An antibody Fv against an Arm DNA-binding domain-containing protein

The target is an Arm DNA-binding domain-containing protein, or possibly one domain of it, and the binder is an antibody Fv. All structures and binding effects described here come from computation, and none has been measured.

Target sequence: MIELSNRPTRAKRIVVVQLKDKKPEPFRTCPEIYLKYDKEKIGICLNALWNALAKDGCYENKKCKISYQNIEQLKTLVWE

Starting design: VH: EVQLQQSGPELVKPGASVKVSCKASGYDFTFDFIYWVKQNHGESLEWIAYIYTYYGKAFYNQKFQGKATVTLDKSSSTAFMHLNSLTSEDSAVYYCARLDDGTLFWGQGTLVTVSA VL: QAVVTQESALTTSPGETVTLTCRSSTGAITDDYLVNWVQEKPDHLFSGLIGVTSRRNPGVPARFSGSLTGDKAVLTITGAQTEDEAIYFCALLKHGYAVFGGGTKLTVL

The predicted pose of the binder on its target:
Amino acid sequence: MIELSNRPTRAKRIVVVQLKDKKPEPFRTCPEIYLKYDKEKIGICLNALWNALAKDGCYENKKCKISYQNIEQLKTLVWE
Amino acid sequence: EVQLQQSGPELVKPGASVKVSCKASGYDFTFDFIYWVKQNHGESLEWIAYIYTYYGKAFYNQKFQGKATVTLDKSSSTAFMHLNSLTSEDSAVYYCARLDDGTLFWGQGTLVTVSA
Amino acid sequence: QAVVTQESALTTSPGETVTLTCRSSTGAITDDYLVNWVQEKPDHLFSGLIGVTSRRNPGVPARFSGSLTGDKAVLTITGAQTEDEAIYFCALLKHGYAVFGGGTKLTVL
């Protein structure tokens, strides 16, 4: 299965967080998310988020969507 | 290799202001958290503030509100800390530190000496 | 306002295992604190050792490990070396604030 080929490598990736009804926000790595938002705002703790992103490259709950993105593709993302 | 280069030592009089710079080299700091820390004479460390460079959003230690202001110049990949109304209690070494993947990478420090 | 408490000083010998602790006045230190351990060597040389409780910074020797034990954060040096003589700070990094402990002076004799 080639699911991992759909995710950027660690050297070129960033993490994008989109809170419900908000614009997507970039972070360099997952720990940094929790310096701007507490765990309650995100709805998932850091270790669980790492596990989800390692598996699927993306995560979603009622509060947000979080995904690894290629830093070079950031300018082409639709921020709507 | 990311490096943080801080501005040089400052010798200033009471009541003056000082602006310490922290320049990131080796990469664009667009998505960084930059911390500012004071090292007192007794060797203790006090957190002053941190700033998320993408939005320019800063968080301050309440003790330093009104004393310190953190700003950015994104075009030069430089963070700044402005200290106002200096007294001898502000004499210290001031550090910037970058958080990368959850760990801190430290600048070399800036000695500020407030002397009459 | 959290107060972070560390041992003021510890003495060990080369080859021994030493444990430094870090406690918060506000309660147990959990994994949502981005616990950092920082080494200060003479002339104010600061180096980040560990972040996110247990993640070693690149280039940091494997003898340094971090963990949470009970209510506290712990730095363990397994097989201490004479060059490990330094002051070690823990830092709790969280949304909206950060706080440093008072530092532990480690002597290796």
């Amino acid at each position: 299965m080639i699911e991992l080929s759909n995710r950027p490598t660690r050297a070129k990736r960033i993490v994008v967080v989109q809170l419900k009804d908000k614009k997507p926000e970039p972070f360099r790595t997952c720990p940094e998310i929790y310096l701007k938002y507490d765990k309650e705002k995100i709805g998932i703790c850091l270790n669980a988020l790492w596990n989800a992103l390692a598996k699927d490259g993306c995560y979603e709950n009622k509060k947000c969507k979080i995904s690894y993105q290629n830093i070079e593709q950031l300018k082409t993302l639709v921020w709507e | 290799e990311v490096q943080l280069q801080q501005s040089g030592p400052e010798l200033v009089k009471p009541g003056a202001s000082v602006k310490v710079s922290c320049k990131a080299s080796g990469y664009d700091f667009t998505f960084d958290f930059i911390y500012w820390v004071k090292q007192n004479h007794g060797e203790s460390l006090e957190w002053i503030a941190y700033i998320y460079t993408y939005y320019g959003k800063a968080f301050y230690n309440q003790k330093f509100q009104g004393k310190a202001t953190v700003t950015l110049d994104k075009s030069s990949s430089t963070a700044f800390m402005h200290l106002n109304s200096l007294t001898s209690e502000d004499s210290a070494v001031y550090y910037c530190a970058r958080l990368d993947d959850g760990t801190l990478f430290w600048g070399q420090g800036t000695l500020v000496t407030v002397s009459a | 306002q959290a107060v972070v408490t560390q041992e003021s000083a510890l003495t060990t010998s080369p080859g021994e295992t030493v444990t430094l602790t870090c406690r918060s006045s506000t309660g147990a230190i959990t994994d949502d604190y981005l616990v950092n351990w920082v080494q200060e060597k003479p002339d104010h040389l600061f180096s980040g050792l560990i972040g996110v409780t247990s993640r070693r910074n690149p280039g940091v020797p494997a003898r340094f490990s971090g963990s949470l034990t009970g209510d506290k954060a712990v730095l363990t040096i397994t097989g201490a070396q004479t060059e490990d003589e330094a002051i070690y700070f823990c830092a709790l990094l969280k949304h909206g604030y950060a706080v440093f402990g008072g530092g532990t002076k480690l002597t290796v004799l």

Numbering runs sequentially along each chain and follows no antibody scheme. Binder residues always carry the prefix VH or VL, and unprefixed residues belong to the target.

The site centres on a target helix bearing P31, E32, L35 and K36. On one side lie the strand residues E25, P26 and F27 and the loop residue R28, and on the other the helical residues N47 and W50. The starting design, which is the first lead, surrounds L35 with aromatic and aliphatic side chains, meets R28 with CDR-H1 and reaches W50 with CDR-L2.

In the first round, should the binder carry VH Y35N, its predicted affinity will hold steady. This CDR-H1 tyrosine rests against target L35, which the shorter asparagine only grazes. Hydrogen bonds from VH Y50 and VH Y55 are lost, while new VL contacts with target Y34, L35 and L46 may compensate. The swap is not kept.

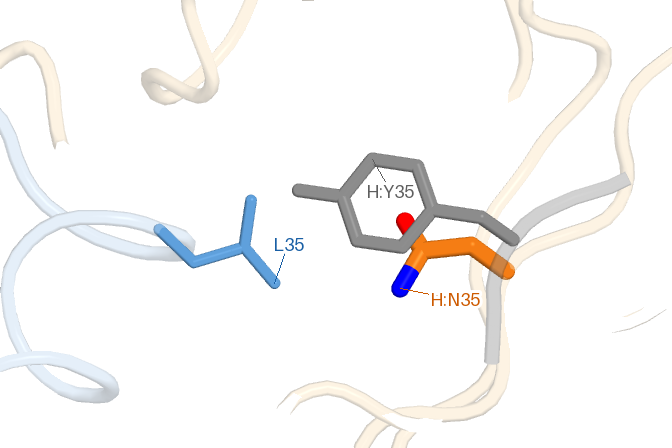
VH Y35N beside target L35, with the old side chain in gray, the new one in orange and the target in blue. Throughout, dashed lines are the polar contacts of just the one model drawn; the text counts only contacts that most of the models share.

For round two, our model suggests that VL K94R has little effect on recognition of the target. Lysine and arginine are both long and positive, and at this CDR-L3 position each merely brushes target Y34 and L35. The starting design remains the current lead.

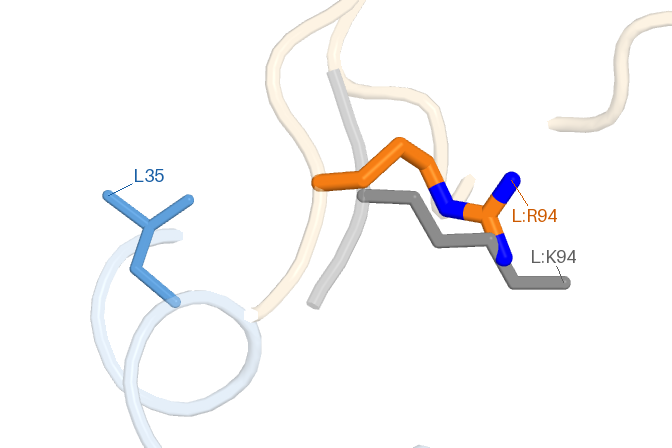
VL K94R with target L35.

Under the round three variant, VH Y50F and VH Y55H with VL D31F, interaction with the target is predicted to be disfavoured. In CDR-H2, VH F50 lacks the hydroxyl that bonded to the backbone of L35, and VH H55 keeps a hydrogen bond to E25 but gives up packing against E25 and K36. In CDR-L1, VL F31 trades a hydrogen bond to N47 for packing against L46, N47 and W50. VH Y35 also leaves L35, so the new peripheral packing may not repay a looser hold on the central helix. The swaps are dropped.

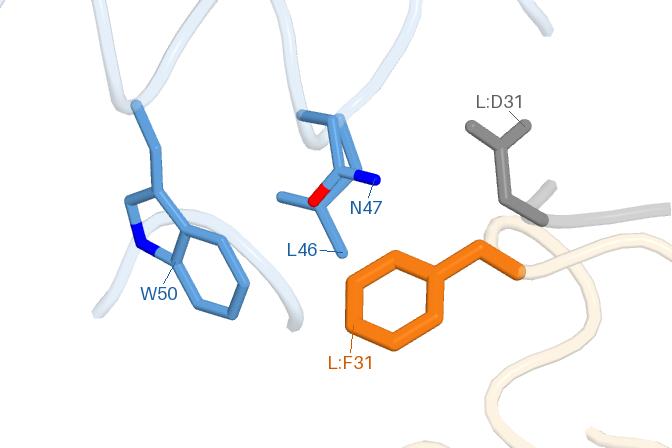
VL D31F with target L46, N47 and W50.

It is VH F33Y, VH Y52N and VL L34V that round four examines: predicted binding holds. In CDR-H1, VH Y33 keeps contact with E32 but leaves F27 and L35 for R28, bonding to its backbone. VH N52 loses the tyrosine's contacts with P26 and F27 and only skims W79, while VL V34 covers P31 and L35 as the leucine did. The pose shifts and the salt bridge from VH D32 to R28 breaks. One set of contacts seems to replace another of similar worth, and the lead is unchanged.

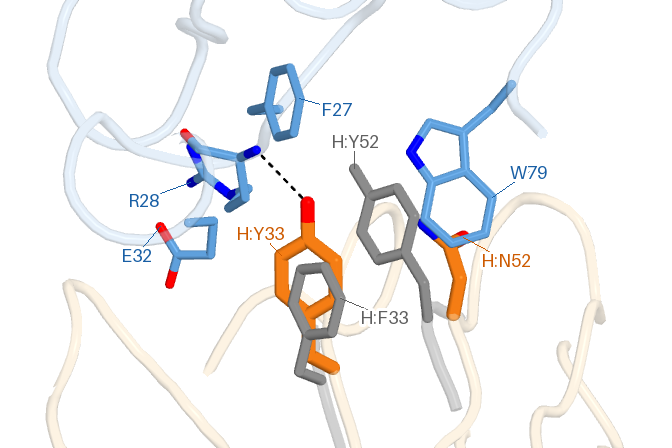
VH F33Y and VH Y52N with target F27, R28, E32 and W79, the old binder laid onto the new pose.

In round five, VH F33V with VH R98A renders the binder more potent at binding the target, by prediction. VH R98 in CDR-H3 held a positive charge close to target R28, and alanine removes that likely repulsion. The valine keeps only the phenylalanine's contact with E32, but VH Y52 now settles against E32 and L35, perhaps using the vacated room. Hydrogen bonds to E25 and P26 are lost along the way. Either swap could account for the gain, and both enter the current lead.

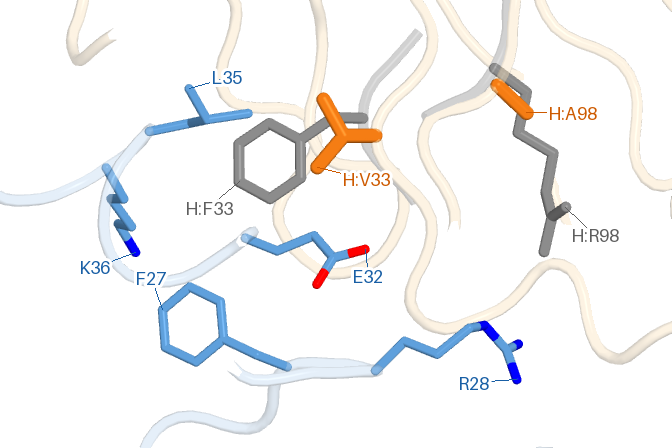
VH F33V and VH R98A with target F27, R28, E32, L35 and K36.

The round six variant, VH Y27G with VH V33I, shows reduced binding in the model. Glycine removes a light touch on R28 and may make CDR-H1 more flexible. Isoleucine loses the valine's packing against E32 and scarcely reaches L35. The pose shifts, VH D28 loses its backbone bond to R28, and VH F31 leaves I14 and P26, which suggests that the whole loop is unsettled. Neither swap is kept.

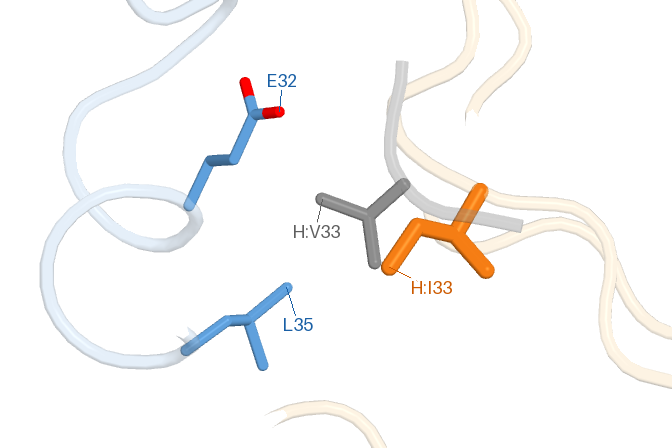
VH V33I with target E32 and L35.

In round seven, should the binder carry VH Y35K, its predicted affinity will fall sharply. The tyrosine lay against L35, whereas lysine finds no stable partner. The binder moves, losing the bonds from VH D28 and VH D32 to R28 and from VH Y50 to L35. Since neutral asparagine was tolerated here, albeit in the starting design, a charge beside the hydrophobic L35 is a likelier cause than loss of the ring. The current lead keeps its tyrosine.

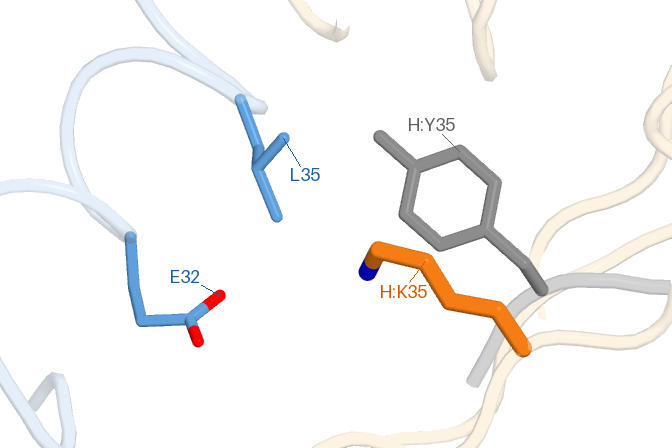
VH Y35K with target E32 and L35.

For round eight, our model suggests that VH Y52R, VH F59W and VL D32Y together greatly hinder recognition. VH Y52 lay against F27, E32, L35 and K36. Arginine keeps F27, bonds to the backbone of P26 and pairs with E25, but abandons the helix packing and brings its charge near K36. VH W59 only grazes K36, where phenylalanine fitted closely, and VL Y32 forfeits a salt bridge to K39. The bridge from VH D32 to R28 also goes. The cost cannot be assigned to one swap, and all are dropped.

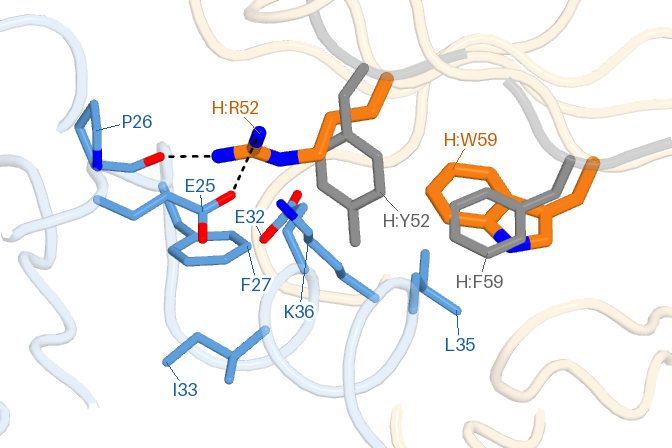
VH Y52R and VH F59W with target E25, P26, F27, E32, L35 and K36.

Under the round nine variant, VH Y50H with VH Y55I, interaction is predicted to be strongly disfavoured. In the current lead, VH Y50 lies against L35 and bonds to its backbone, and VH Y55 covers E25 and P26. The variant cannot be placed reliably on the target, so there are no new contacts to explain the loss. The lead stands.

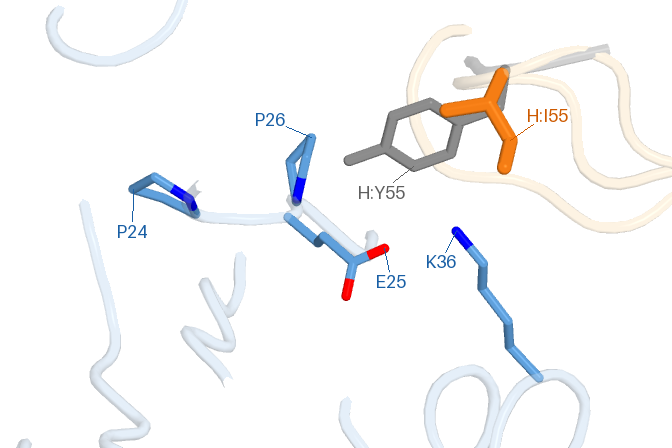
VH Y55I laid onto the earlier design's pose, with target P24, E25, P26 and K36.

It is VH T103K that round ten examines: predicted binding improves. Neither threonine nor lysine makes lasting contact with the target from this CDR-H3 position. Nearby, however, VH D100 gains a salt bridge to R28, while VL V52 slips off P31. The effect appears indirect, perhaps through the way the loop presents its aspartate. The swap joins the current lead.

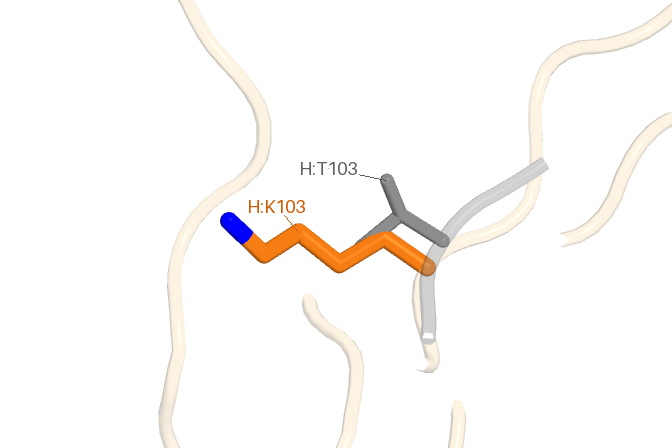
VH T103K, with no target residue near enough to be drawn.

In round eleven, VH V33Y with VL N57F and VL Y97P renders the binder less potent in the model. The tyrosine adds L35 to the valine's contact with E32, and neither VL position engages the target before or after. Yet the pose shifts, and both VH Y35 and VH Y50 lose hold of L35. The larger ring may crowd them, or the proline may reshape CDR-L3. None of these swaps is kept.

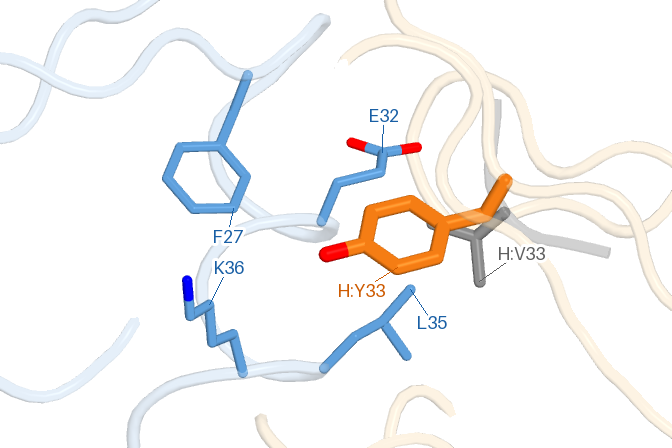
VH V33Y with target F27, E32, L35 and K36.

The round twelve variant, VL D32S with VL R55H, shows essentially unchanged computed binding. Serine gives up the salt bridge to K39, histidine lies against W50 as arginine did, and VL H95 gains a hydrogen bond to D38. The K39 bridge thus seems dispensable, or at least replaceable. The current lead stays as it is.

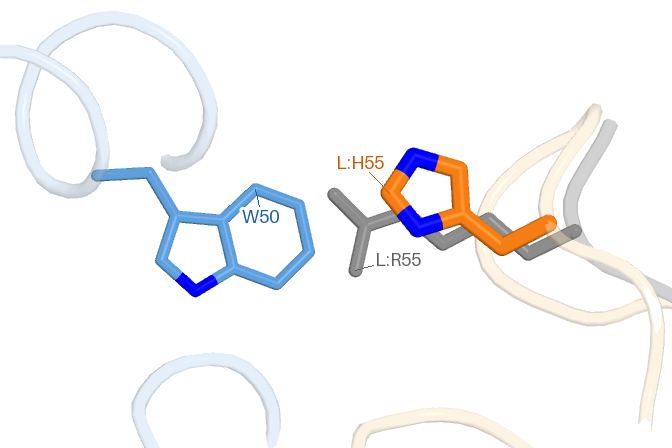
VL R55H with target W50.

In round thirteen, should the binder carry VH F31Y, VH Y52F and VH Y55D, its predicted affinity will rise. VH Y31 still covers I14, P26 and R28, and touches I71 in place of L74. VH F52 loses the hydrogen bonds to the helix backbone but retains packing against F27, E32, L35 and K36, which suggests that the ring matters more than the hydroxyl. VH D55 exchanges the tyrosine's packing and its bond to P26 for a salt bridge with K36, despite sitting near the like charge of E25. VH Y27 also closes on R28, and VH K57 on K36. The swaps share the credit and all pass into the current lead.

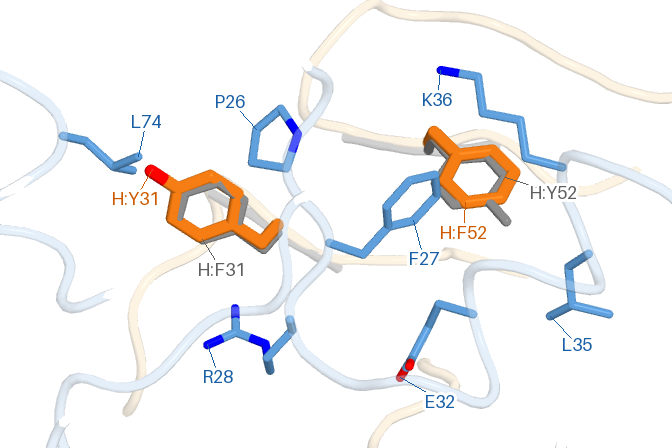
VH F31Y and VH Y52F with target P26, F27, R28, E32, L35, K36 and L74.

For round fourteen, our model suggests that VH Y50L with VH L99I leaves recognition about the same. VH L50 loses the tyrosine's packing and hydrogen bond at L35, while VH I99 preserves contact with E32 and L35. The bridge from VH D32 to R28 is lost, but new backbone bonds from VH G102 to E32 and from VL G96 to L35 may make up the difference. VH Y50 therefore seems replaceable in this setting, though the swaps are not adopted.

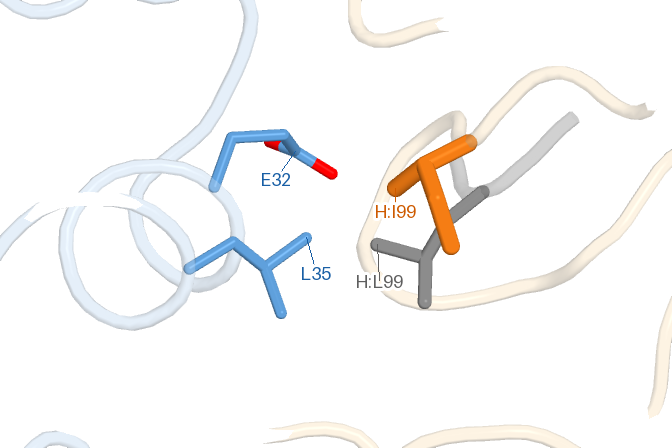
VH L99I with target E32 and L35.

Under the round fifteen variant, VL L34F with VL G96Y, interaction is expected to be heavily disfavoured. In the current lead, VL L34 fits against P31 and L35, and VL G96 just reaches L35. Both swaps add bulk beside the central helix, so crowding is plausible, but the variant yields no dependable pose in which to check this. Both are discarded.

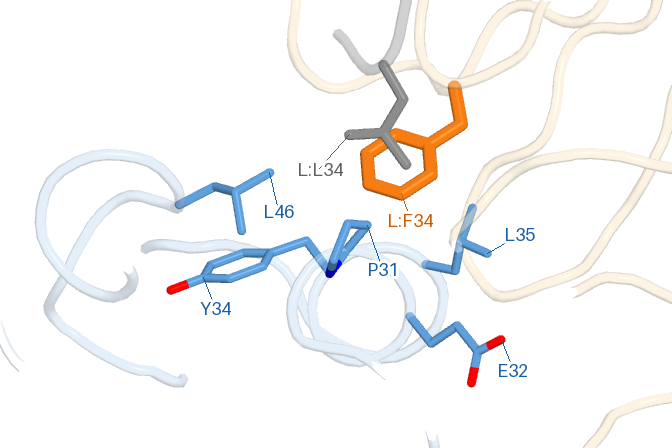
VL L34F with target P31, E32, Y34, L35 and L46.

It is VH Y54N, VH F59I and VL R55Q that round sixteen examines: predicted binding worsens greatly. The old side chains rested against P26, K36 and W50 respectively, and their smaller replacements make only glancing contacts. VH Y27 and VH D28 also let go of R28, and like charges meet, with VH D32 near E32 and VH K57 near K36. Thinning several edges of the interface at once probably loosens the whole, and the swaps are dropped.

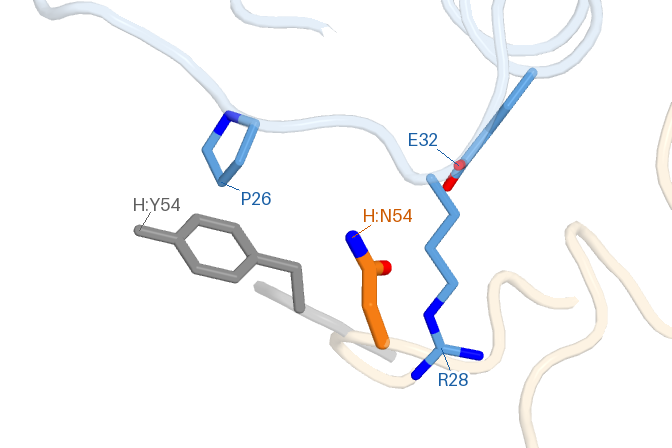
VH Y54N with target P26, R28 and E32.

The best design is the lead from round thirteen, which is predicted to bind far better than the start. It carries VH F31Y, VH F33V, VH Y52F, VH Y55D, VH R98A and VH T103K, with VL unchanged.

Final design: VH: EVQLQQSGPELVKPGASVKVSCKASGYDFTYDVIYWVKQNHGESLEWIAYIFTYDGKAFYNQKFQGKATVTLDKSSSTAFMHLNSLTSEDSAVYYCAALDDGKLFWGQGTLVTVSA VL: QAVVTQESALTTSPGETVTLTCRSSTGAITDDYLVNWVQEKPDHLFSGLIGVTSRRNPGVPARFSGSLTGDKAVLTITGAQTEDEAIYFCALLKHGYAVFGGGTKLTVL

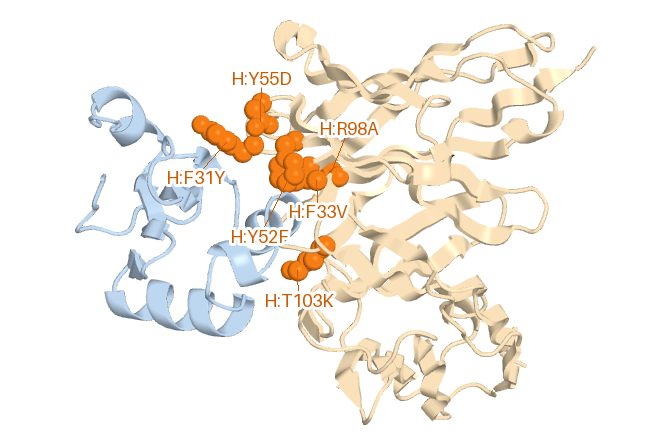
The final complex, with the target in pale blue, the binder in pale orange and the side chains that differ from the start as orange spheres.

The predictions favour a binder that encloses target L35 in uncharged, largely hydrophobic side chains, here VH Y35, VH Y50, VH F52, VH L99 and VL L34, while VL H95 bonds to the helix backbone. They favour aromatic rings at VH 31 and VH 54 over P26, at VH 52 across F27 and the helix, and at VH 59 against K36. The target's positive residues are best met by acids, VH D32 for R28 and VH D55 for K36. Valine at VH 33 is favoured together with alanine at VH 98, as is lysine at VH 103, the only gain traced to a single swap. There appears to be latitude at VL 94, in the partner for K39, and between arginine and histidine against W50.

The clearest thing to avoid is lysine at VH 35, beside L35. With less certainty, because the swaps came in groups, the predictions also discourage positive charge at VH 52 or VH 98, added bulk at VL 34 and VL 96, glycine at VH 27 paired with isoleucine at VH 33, and shrinking the side chains that cover P26, K36 and W50 all at once.